# Side-chain swaps in a minibinder against a methyltransferase domain protein

The target is Methylated-DNA-[protein]-cysteine S-methyltransferase DNA binding domain-containing protein.

Target sequence: MSPFTAKVIGIIRTIPPGKVMTYGQIASLAGSPRGARQVARILHSMSKKHKLPWHRVISSKGEISLKDDEQKMALQFEGVKVTNWSINLSQFQYHPDKNA

Starting binder: PSGAERAAIQAAIRKLKAHMRPLLEALIDVKASVTRNKDLRRKLRTGEGGYPNPEEQLVRAIRKIAEGEKARAVLKAKLTPLLKELAELNAMLD

Backbone model:
């Protein structure tokens, strides 16, 4: 497992229930600001093996795929407001650096 | 809301979430099963992967997809009004 992949997995595990992060945000925190597509590939390949909260990762526009009702419902269960497949990032985006 | 009102709303949220959690877990499991069997169906139809007894496995995969889609619909129908209620309770805590 590459150091980048390990950092991405570690960051995703820290997202608290009721909060989200974006693919680009995670890539930047993991050391590769242009690595958003790699983050998505890691989620696709590693989420089952590592039991990652993949539902808490969304696009930089604050959007969920229209076909992913299960992601929407998992977020709603955690108290995230979803309107027209969109989430208010100012309210729900997690910023782990603010706690450091 | 007052401290007592906030505590009552939070208690209602906890009770509602305890009721919803097994339904949500079941929904996620059923989606994973449907996705897995749709991928298996595609591989069996194309011959990819060289699976033994592909005709028998295809019948089983088709059945599991149909059963799973039925279960997904039932679970979503149960969860939709409960998630709406949860959103209303959370809004009271603004």
């Amino acid at each position: 497992m590459s150091p980048f992949t390990a950092k991405v997995i570690g960051i995703i595990r820290t997202i608290p229930p009721g909060k989200v992060m974006t693919y680009g945000q995670i890539a930047s925190l993991a050391g590769s600001p242009r690595g958003a597509r790699q983050v998505a590939r890691i989620l696709h390949s590693m989420s089952k093996k590592h039991k990652l909260p993949w539902h808490r990762v969304i696009s930089s526009k604050g959007e969920i795929s229209l076909k992913d009702d299960e992601q929407k419902m998992a977020l709603q269960f955690e108290g995230v407001k979803v309107t027209n497949w969109s989430i208010n990032l100012s309210q729900f985006q997690y910023h782990p650096d603010k706690n450091a | 809301p007052s401290g007592a009102e906030r505590a009552a709303i939070q208690a209602a949220i906890r009770k509602l979430k305890a009721h919803m959690r097994p339904l949500l877990e079941a929904l996620i499991d059923v989606k994973a099963s449907v996705t897995r069997n749709k991928d298996l169906r595609r591989k069996l139809r194309t011959g990819e992967g060289g699976y033994p007894n592909p005709e028998e496995q295809l019948v089983r995969a088709i059945r599991k997809i149909a059963e799973g889609e039925k279960a997904r619909a039932v679970l979503k129908a149960k969860l939709t009004p409960l998630l709406k209620e949860l959103a209303e309770l959370n809004a009271m805590l603004d």

All structures here are predicted, and every binding outcome is computed from them rather than measured.

## Candidate 1

Problem: What happens when the starting binder takes two swaps, L to R at position 24 in helix 1 and K to Y at position 76 in helix 2?

Solution: Predicted binding is far weaker, so the start remains the incumbent. Binder L24 rests against target M73, A74 and F77, while binder K76 touches target M73 and forms a salt bridge with D69. The candidate cannot be placed reliably. Burying a charge in a nonpolar patch is a plausible cause, though either swap could contribute.

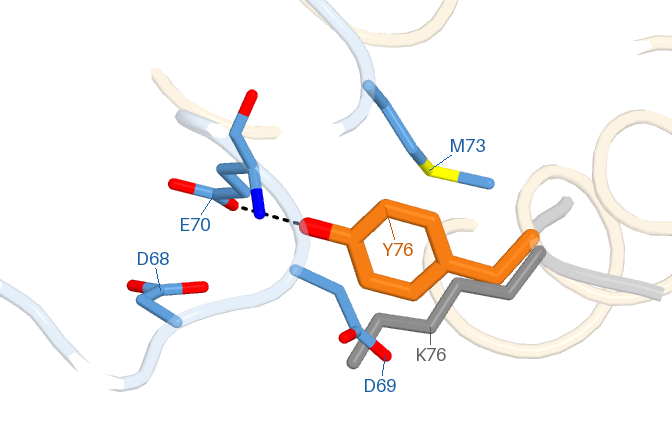
K to Y at position 76, with the old side chain gray, the new one orange and target D68, D69, E70 and M73 blue. Throughout, dashed lines are the polar contacts of just the one model drawn; only those that persist from model to model count as bonds in the text.

## Candidate 2

Problem: How does the binder fare with K to Y at position 31 in helix 1 and L to V at position 86 in helix 2?

Solution: It scores far below the incumbent. Binder Y31 trades lysine's salt bridges to target D68 and E70 for a hydrogen bond to D68, and lies against target W54 and E70. The shorter binder V86 loses leucine's steady contact with target F77. The cost may come from the bulky ring, the lost nonpolar contact or both.

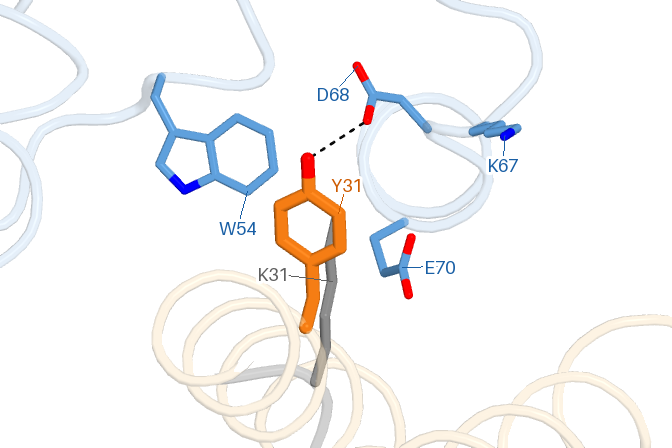
K to Y at position 31, beside target W54, K67, D68 and E70.

## Candidate 3

Problem: What follows from K to N at position 31 together with N to Y at position 90, late in helix 2?

Solution: A large predicted loss follows. In the incumbent, K31 pairs with the target's acidic D68 and E70, and binder N90 only grazes target G79. Asparagine offers less nonpolar surface than lysine, and tyrosine adds bulk at the rim, but without a dependable model of the complex the cause stays open.

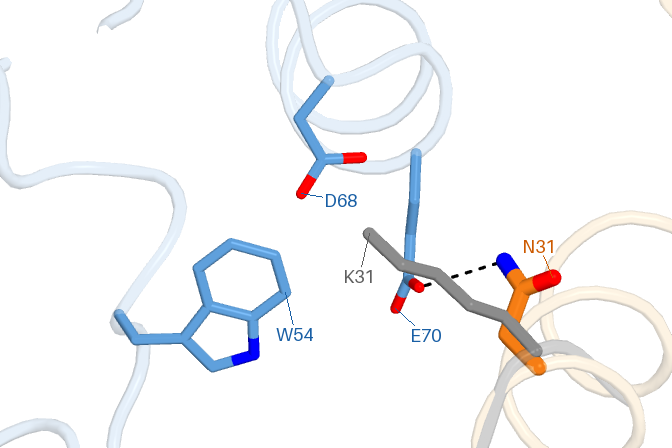
K to N at position 31, near target W54, D68 and E70.

## Candidate 4

Problem: What does K to F at position 17, in helix 1, do alone?

Solution: The candidate is predicted to bind far more weakly. Binder F17 still touches target F77 but cannot make lysine's hydrogen bond to that residue's backbone. This hardly explains so large a drop; a rigid aromatic ring may fit poorly here.

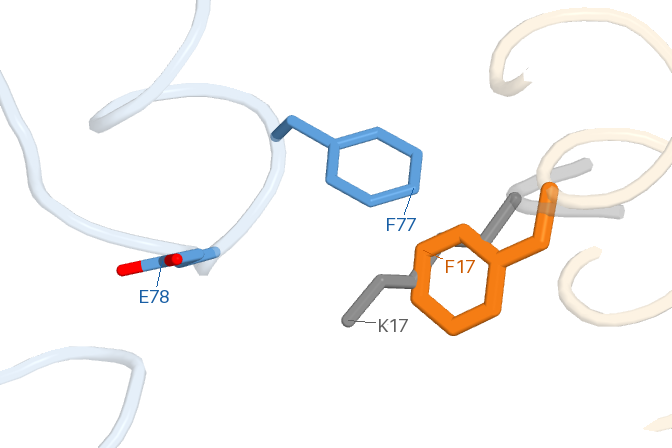
K to F at position 17, with target F77 and E78.

## Candidate 5

Problem: How do L to K at position 24 and L to I at position 83, in helix 2, compare with the incumbent?

Solution: Together they score far below it. Both binder leucines meet target M73 and F77, and binder L83 also reaches target Q76. No trustworthy bound arrangement emerges after the swaps. A charge at position 24 is again suspect, although isoleucine's different branching could also disturb the fit.

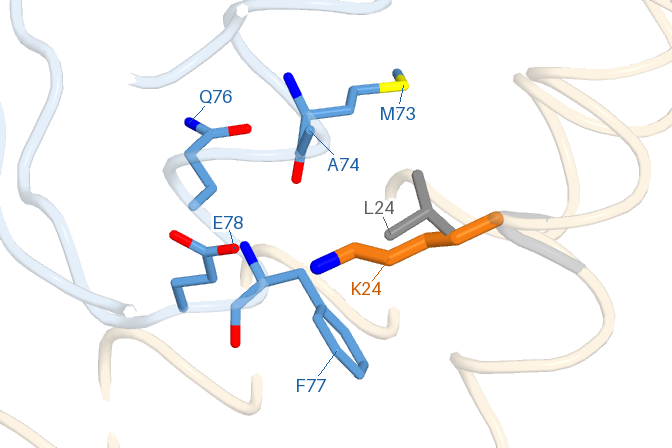
L to K at position 24, overlaid on the incumbent's pose, with target M73, A74, Q76, F77 and E78.

## Candidate 6

Problem: What comes of L to A at position 24 plus K to A at position 76?

Solution: The predicted loss is large, and the binder's placement becomes uncertain. Alanine's lone methyl group probably cannot replace leucine's cover over target M73, A74 and F77, nor can it form lysine's salt bridge with target D69. The two effects cannot be separated.

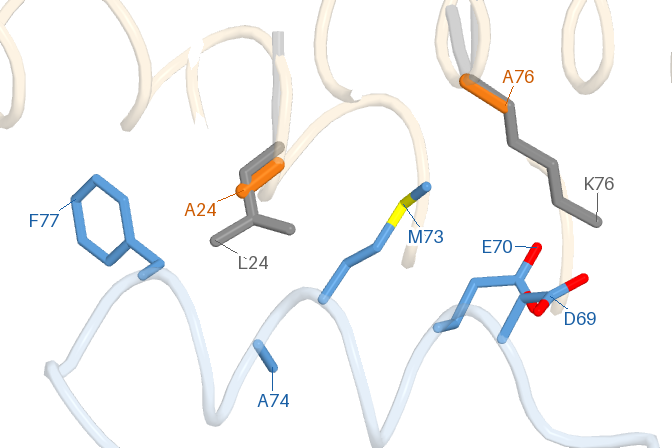
L to A at position 24 and K to A at position 76, overlaid on the incumbent's pose, with target D69, E70, M73, A74 and F77.

## Candidate 7

Problem: Where do L to E at position 27, in helix 1, and L to A at position 86 leave the design?

Solution: They leave it scoring far below the incumbent. Binder L27 lies against target E70, and binder L86 against target F77. The new contacts cannot be modelled with confidence, but glutamate may repel the target's acid, while alanine is probably too short to reach the ring.

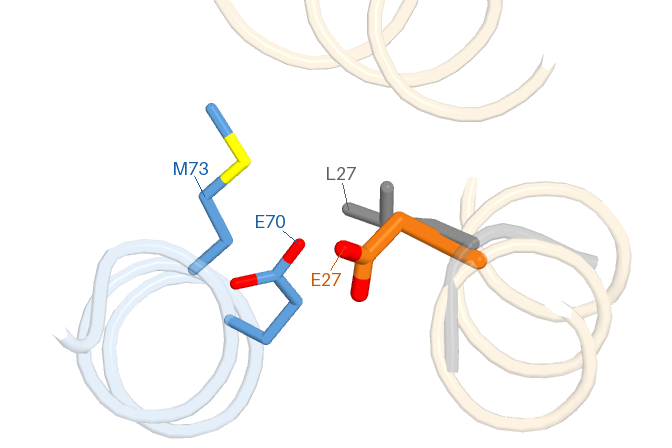
L to E at position 27, overlaid on the incumbent's pose, with target E70 and M73.

## Candidate 8

Problem: What is the effect of R to L at position 72, in helix 2?

Solution: Predicted binding is stronger, and this candidate becomes the incumbent. Binder L72 leans on target E70 where arginine forms a salt bridge. Elsewhere, binder I28 gains packing and a backbone hydrogen bond with target W54, and binder L27 reaches target M73. Binder L24 and L79 lose touch with that methionine, and binder K17 gives up its hydrogen bond to target F77. Leucine seems to let the interface settle differently, in a way that outweighs the lost charge pair.

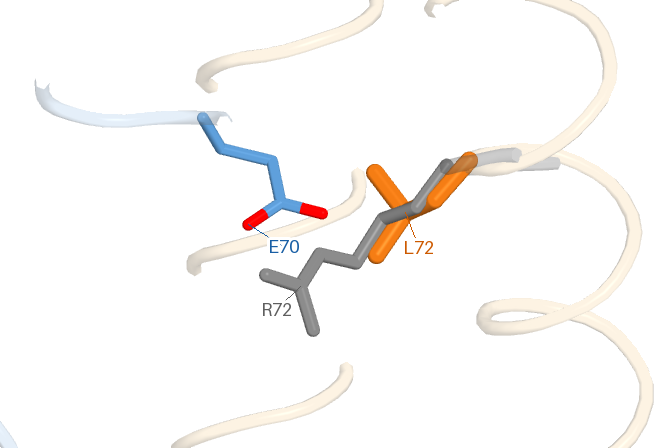
R to L at position 72, with the old binder overlaid on the new pose beside target E70.

## Candidate 9

Problem: With binder L72 carried forward, what do L to V at position 24 and K to V at position 31 bring?

Solution: They bring a predicted gain, and both join the incumbent. Binder V24 keeps contact with target A74 and F77. Binder V31 stays against target W54 and E70 without lysine's salt bridges to D68 and E70. Binder L27 also loses target M73, and binder K76 its bridge to target D69. Compact nonpolar side chains may sit more comfortably here, but the contacts do not explain the gain, and neither swap can take sole credit.

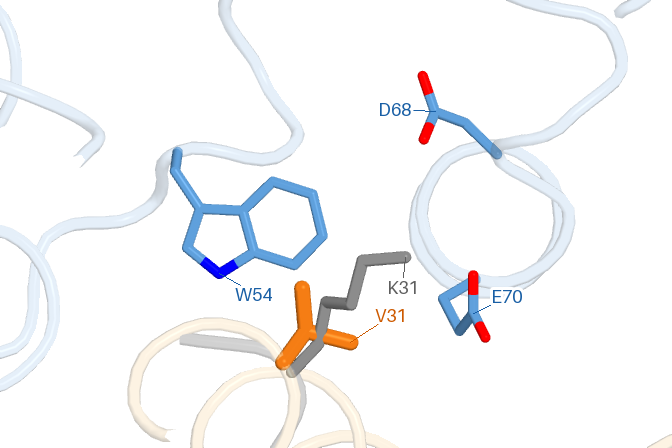
K to V at position 31, beside target W54, D68 and E70.

## Candidate 10

Problem: How does the new incumbent respond to L to F at position 72?

Solution: The candidate is predicted to bind more weakly, so leucine stays. Either side chain touches target E70, but with phenylalanine present, binder K76 moves its packing and salt bridge from target E70 to D69. The larger ring may crowd the lysine away.

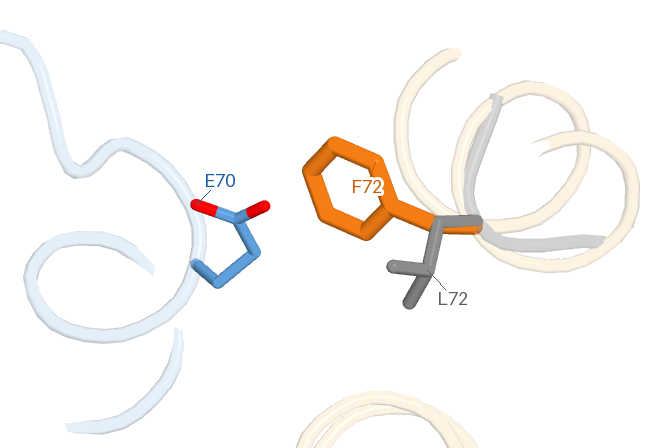
L to F at position 72, next to target E70.

## Candidate 11

Problem: What about R to L at position 21 and A to E at position 32, both in helix 1?

Solution: This pair scores below the incumbent. Binder L21 preserves arginine's contact with target F77, while binder E32 keeps alanine's contact with target K48 but loses S47. Binder I28 loses its backbone hydrogen bond to target W54, and binder D29 its packing and salt bridge with target K48. In exchange, binder D39 meets target H44 and binder K76 pairs with target D69. Glutamate may be too large for a close approach, though its effect is not isolated.

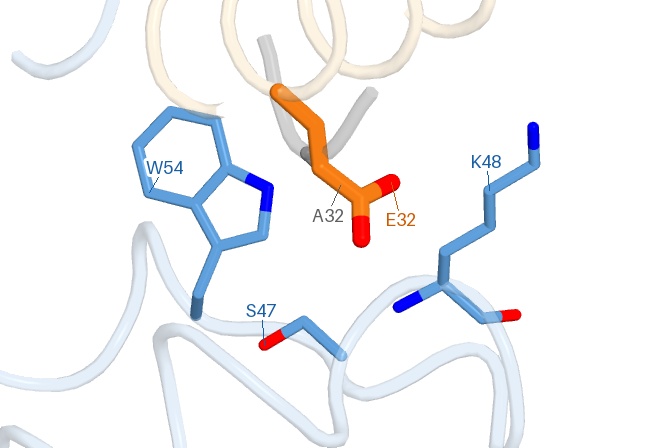
A to E at position 32, with target S47, K48 and W54.

## Candidate 12

Problem: What results from R to M at position 21 and S to R at position 33, also in helix 1?

Solution: Predicted binding is about the same, and the incumbent stands. Binder position 21 still meets target F77, and position 33 still meets target K48. Methionine plausibly substitutes for the nonpolar stem of arginine against the ring.

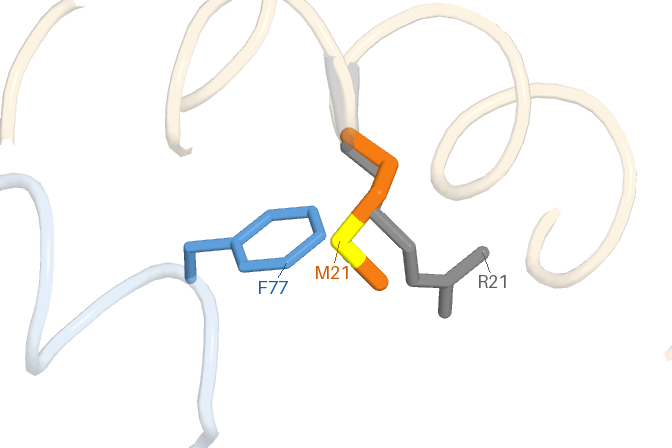
R to M at position 21, beside target F77.

## Candidate 13

Problem: How do V to R at position 31 and T to I at position 35, further along helix 1, turn out?

Solution: They score roughly level with the incumbent and are not kept. Binder R31 retains contact with target W54 and E70 and adds salt bridges to D68 and E70, while binder K76 regains its bridge to target D69. Binder I35 touches target H44, as threonine does. The added charge pairs may only repay the cost of shedding water and ordering flexible side chains.

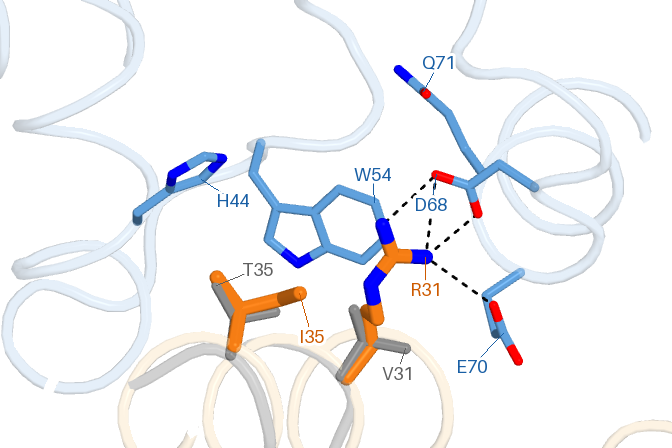
V to R at position 31 and T to I at position 35, with target H44, W54, D68, E70 and Q71.

## Candidate 14

Problem: What happens with M to R at position 20, in helix 1, and L to H at position 83?

Solution: Predicted binding is far weaker. In the incumbent, M20 and L83 both touch target F77, and the leucine also meets target M73 and Q76. The candidate has no reliable docked position. Both swaps bring polar groups to a largely nonpolar patch, which probably suits it poorly.

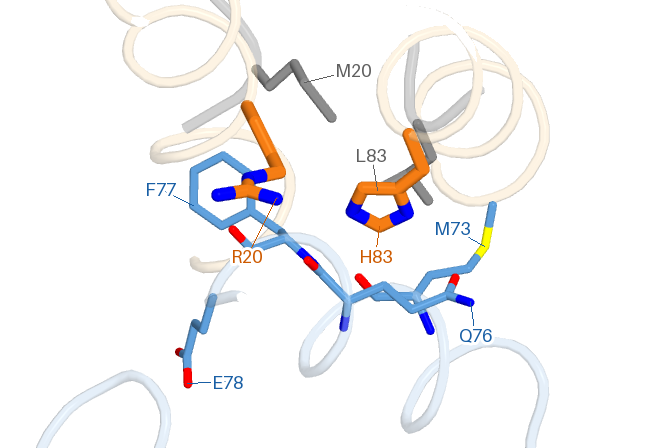
M to R at position 20 and L to H at position 83, overlaid on the incumbent's pose, with target M73, Q76, F77 and E78.

## Candidate 15

Problem: How does helix 1 take K to E at position 17 with D to E at position 29?

Solution: The prediction is essentially unchanged, and neither swap is adopted. Binder E17 still lies against target F77 despite the reversed charge, suggesting that a flexible chain matters more than its sign. Binder E29 keeps aspartate's salt bridge to target K48, though it loses the accompanying packing.

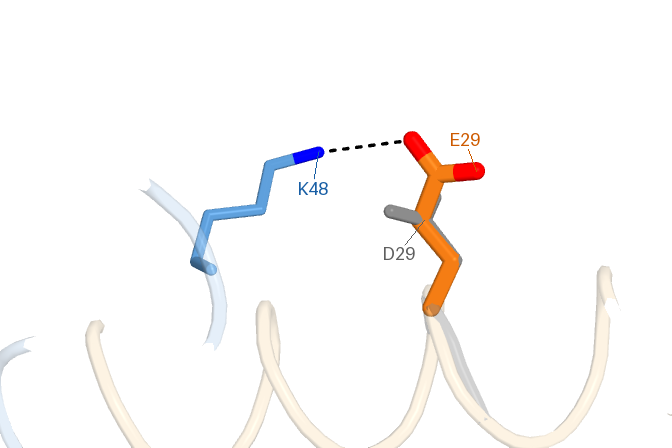
D to E at position 29, with target K48.

## Candidate 16

Problem: What does I to V at position 28, in helix 1, do?

Solution: It scores about even with the incumbent, which stays. Binder V28 keeps the backbone hydrogen bond to target W54 and the contacts with W54 and H55, but no longer reaches target A74. Isoleucine's extra carbon therefore appears dispensable.

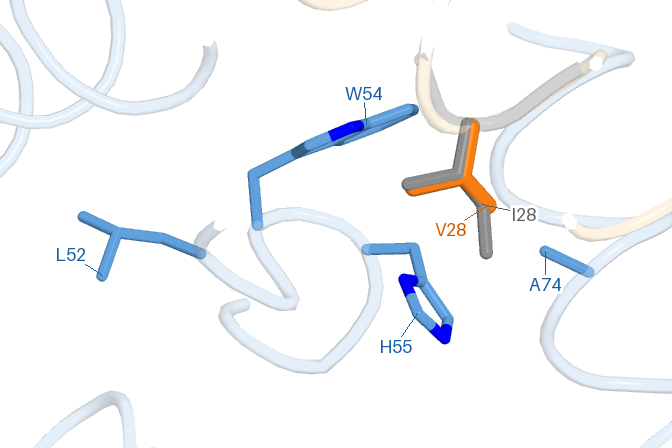
I to V at position 28, among target L52, W54, H55 and A74.

## The overall best design

Candidate 9 is the best, carrying L to V at position 24, K to V at position 31 and R to L at position 72. It scores far above the start, and its interface is predicted with confidence.

Final binder: PSGAERAAIQAAIRKLKAHMRPLVEALIDVVASVTRNKDLRRKLRTGEGGYPNPEEQLVRAIRKIAEGEKALAVLKAKLTPLLKELAELNAMLD

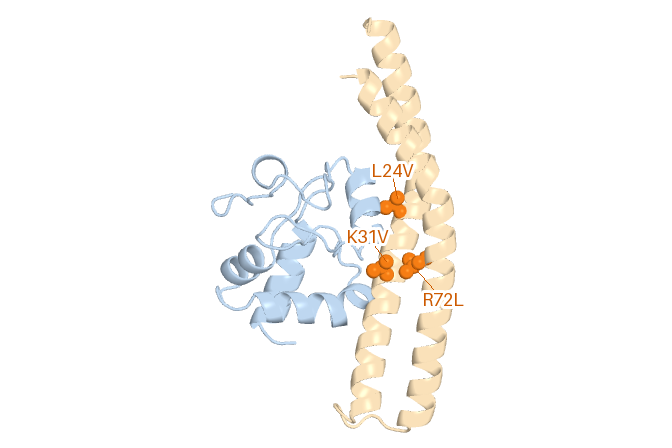
The whole final complex, with the target pale blue, the binder pale orange and the side chains that differ from the start as orange spheres.

## What this target wants from a binder

The predictions favor nonpolar cover over target M73, A74 and F77, supplied by binder M20, V24, L83 and L86. Valine or leucine serves at position 24. Candidates that put charged, polar or very small residues in this group score far lower, although each carries two swaps.

Near target E70, the favored binder has leucines at positions 27 and 72, with K76 supplying a salt bridge. Near target W54, it has isoleucine or valine at position 28, making a backbone hydrogen bond, and valine at 31, where arginine also appears tolerated. Beside target S47 and K48, it keeps a small A32 and an acid at 29.

Binder positions 21, 33 and 35 seem more permissive. The predictions argue against phenylalanine at 17 or 72 and, less certainly, against glutamate at 27 or 32 and tyrosine or asparagine at 31. Overall, they favor well-fitted nonpolar side chains over additional salt bridges.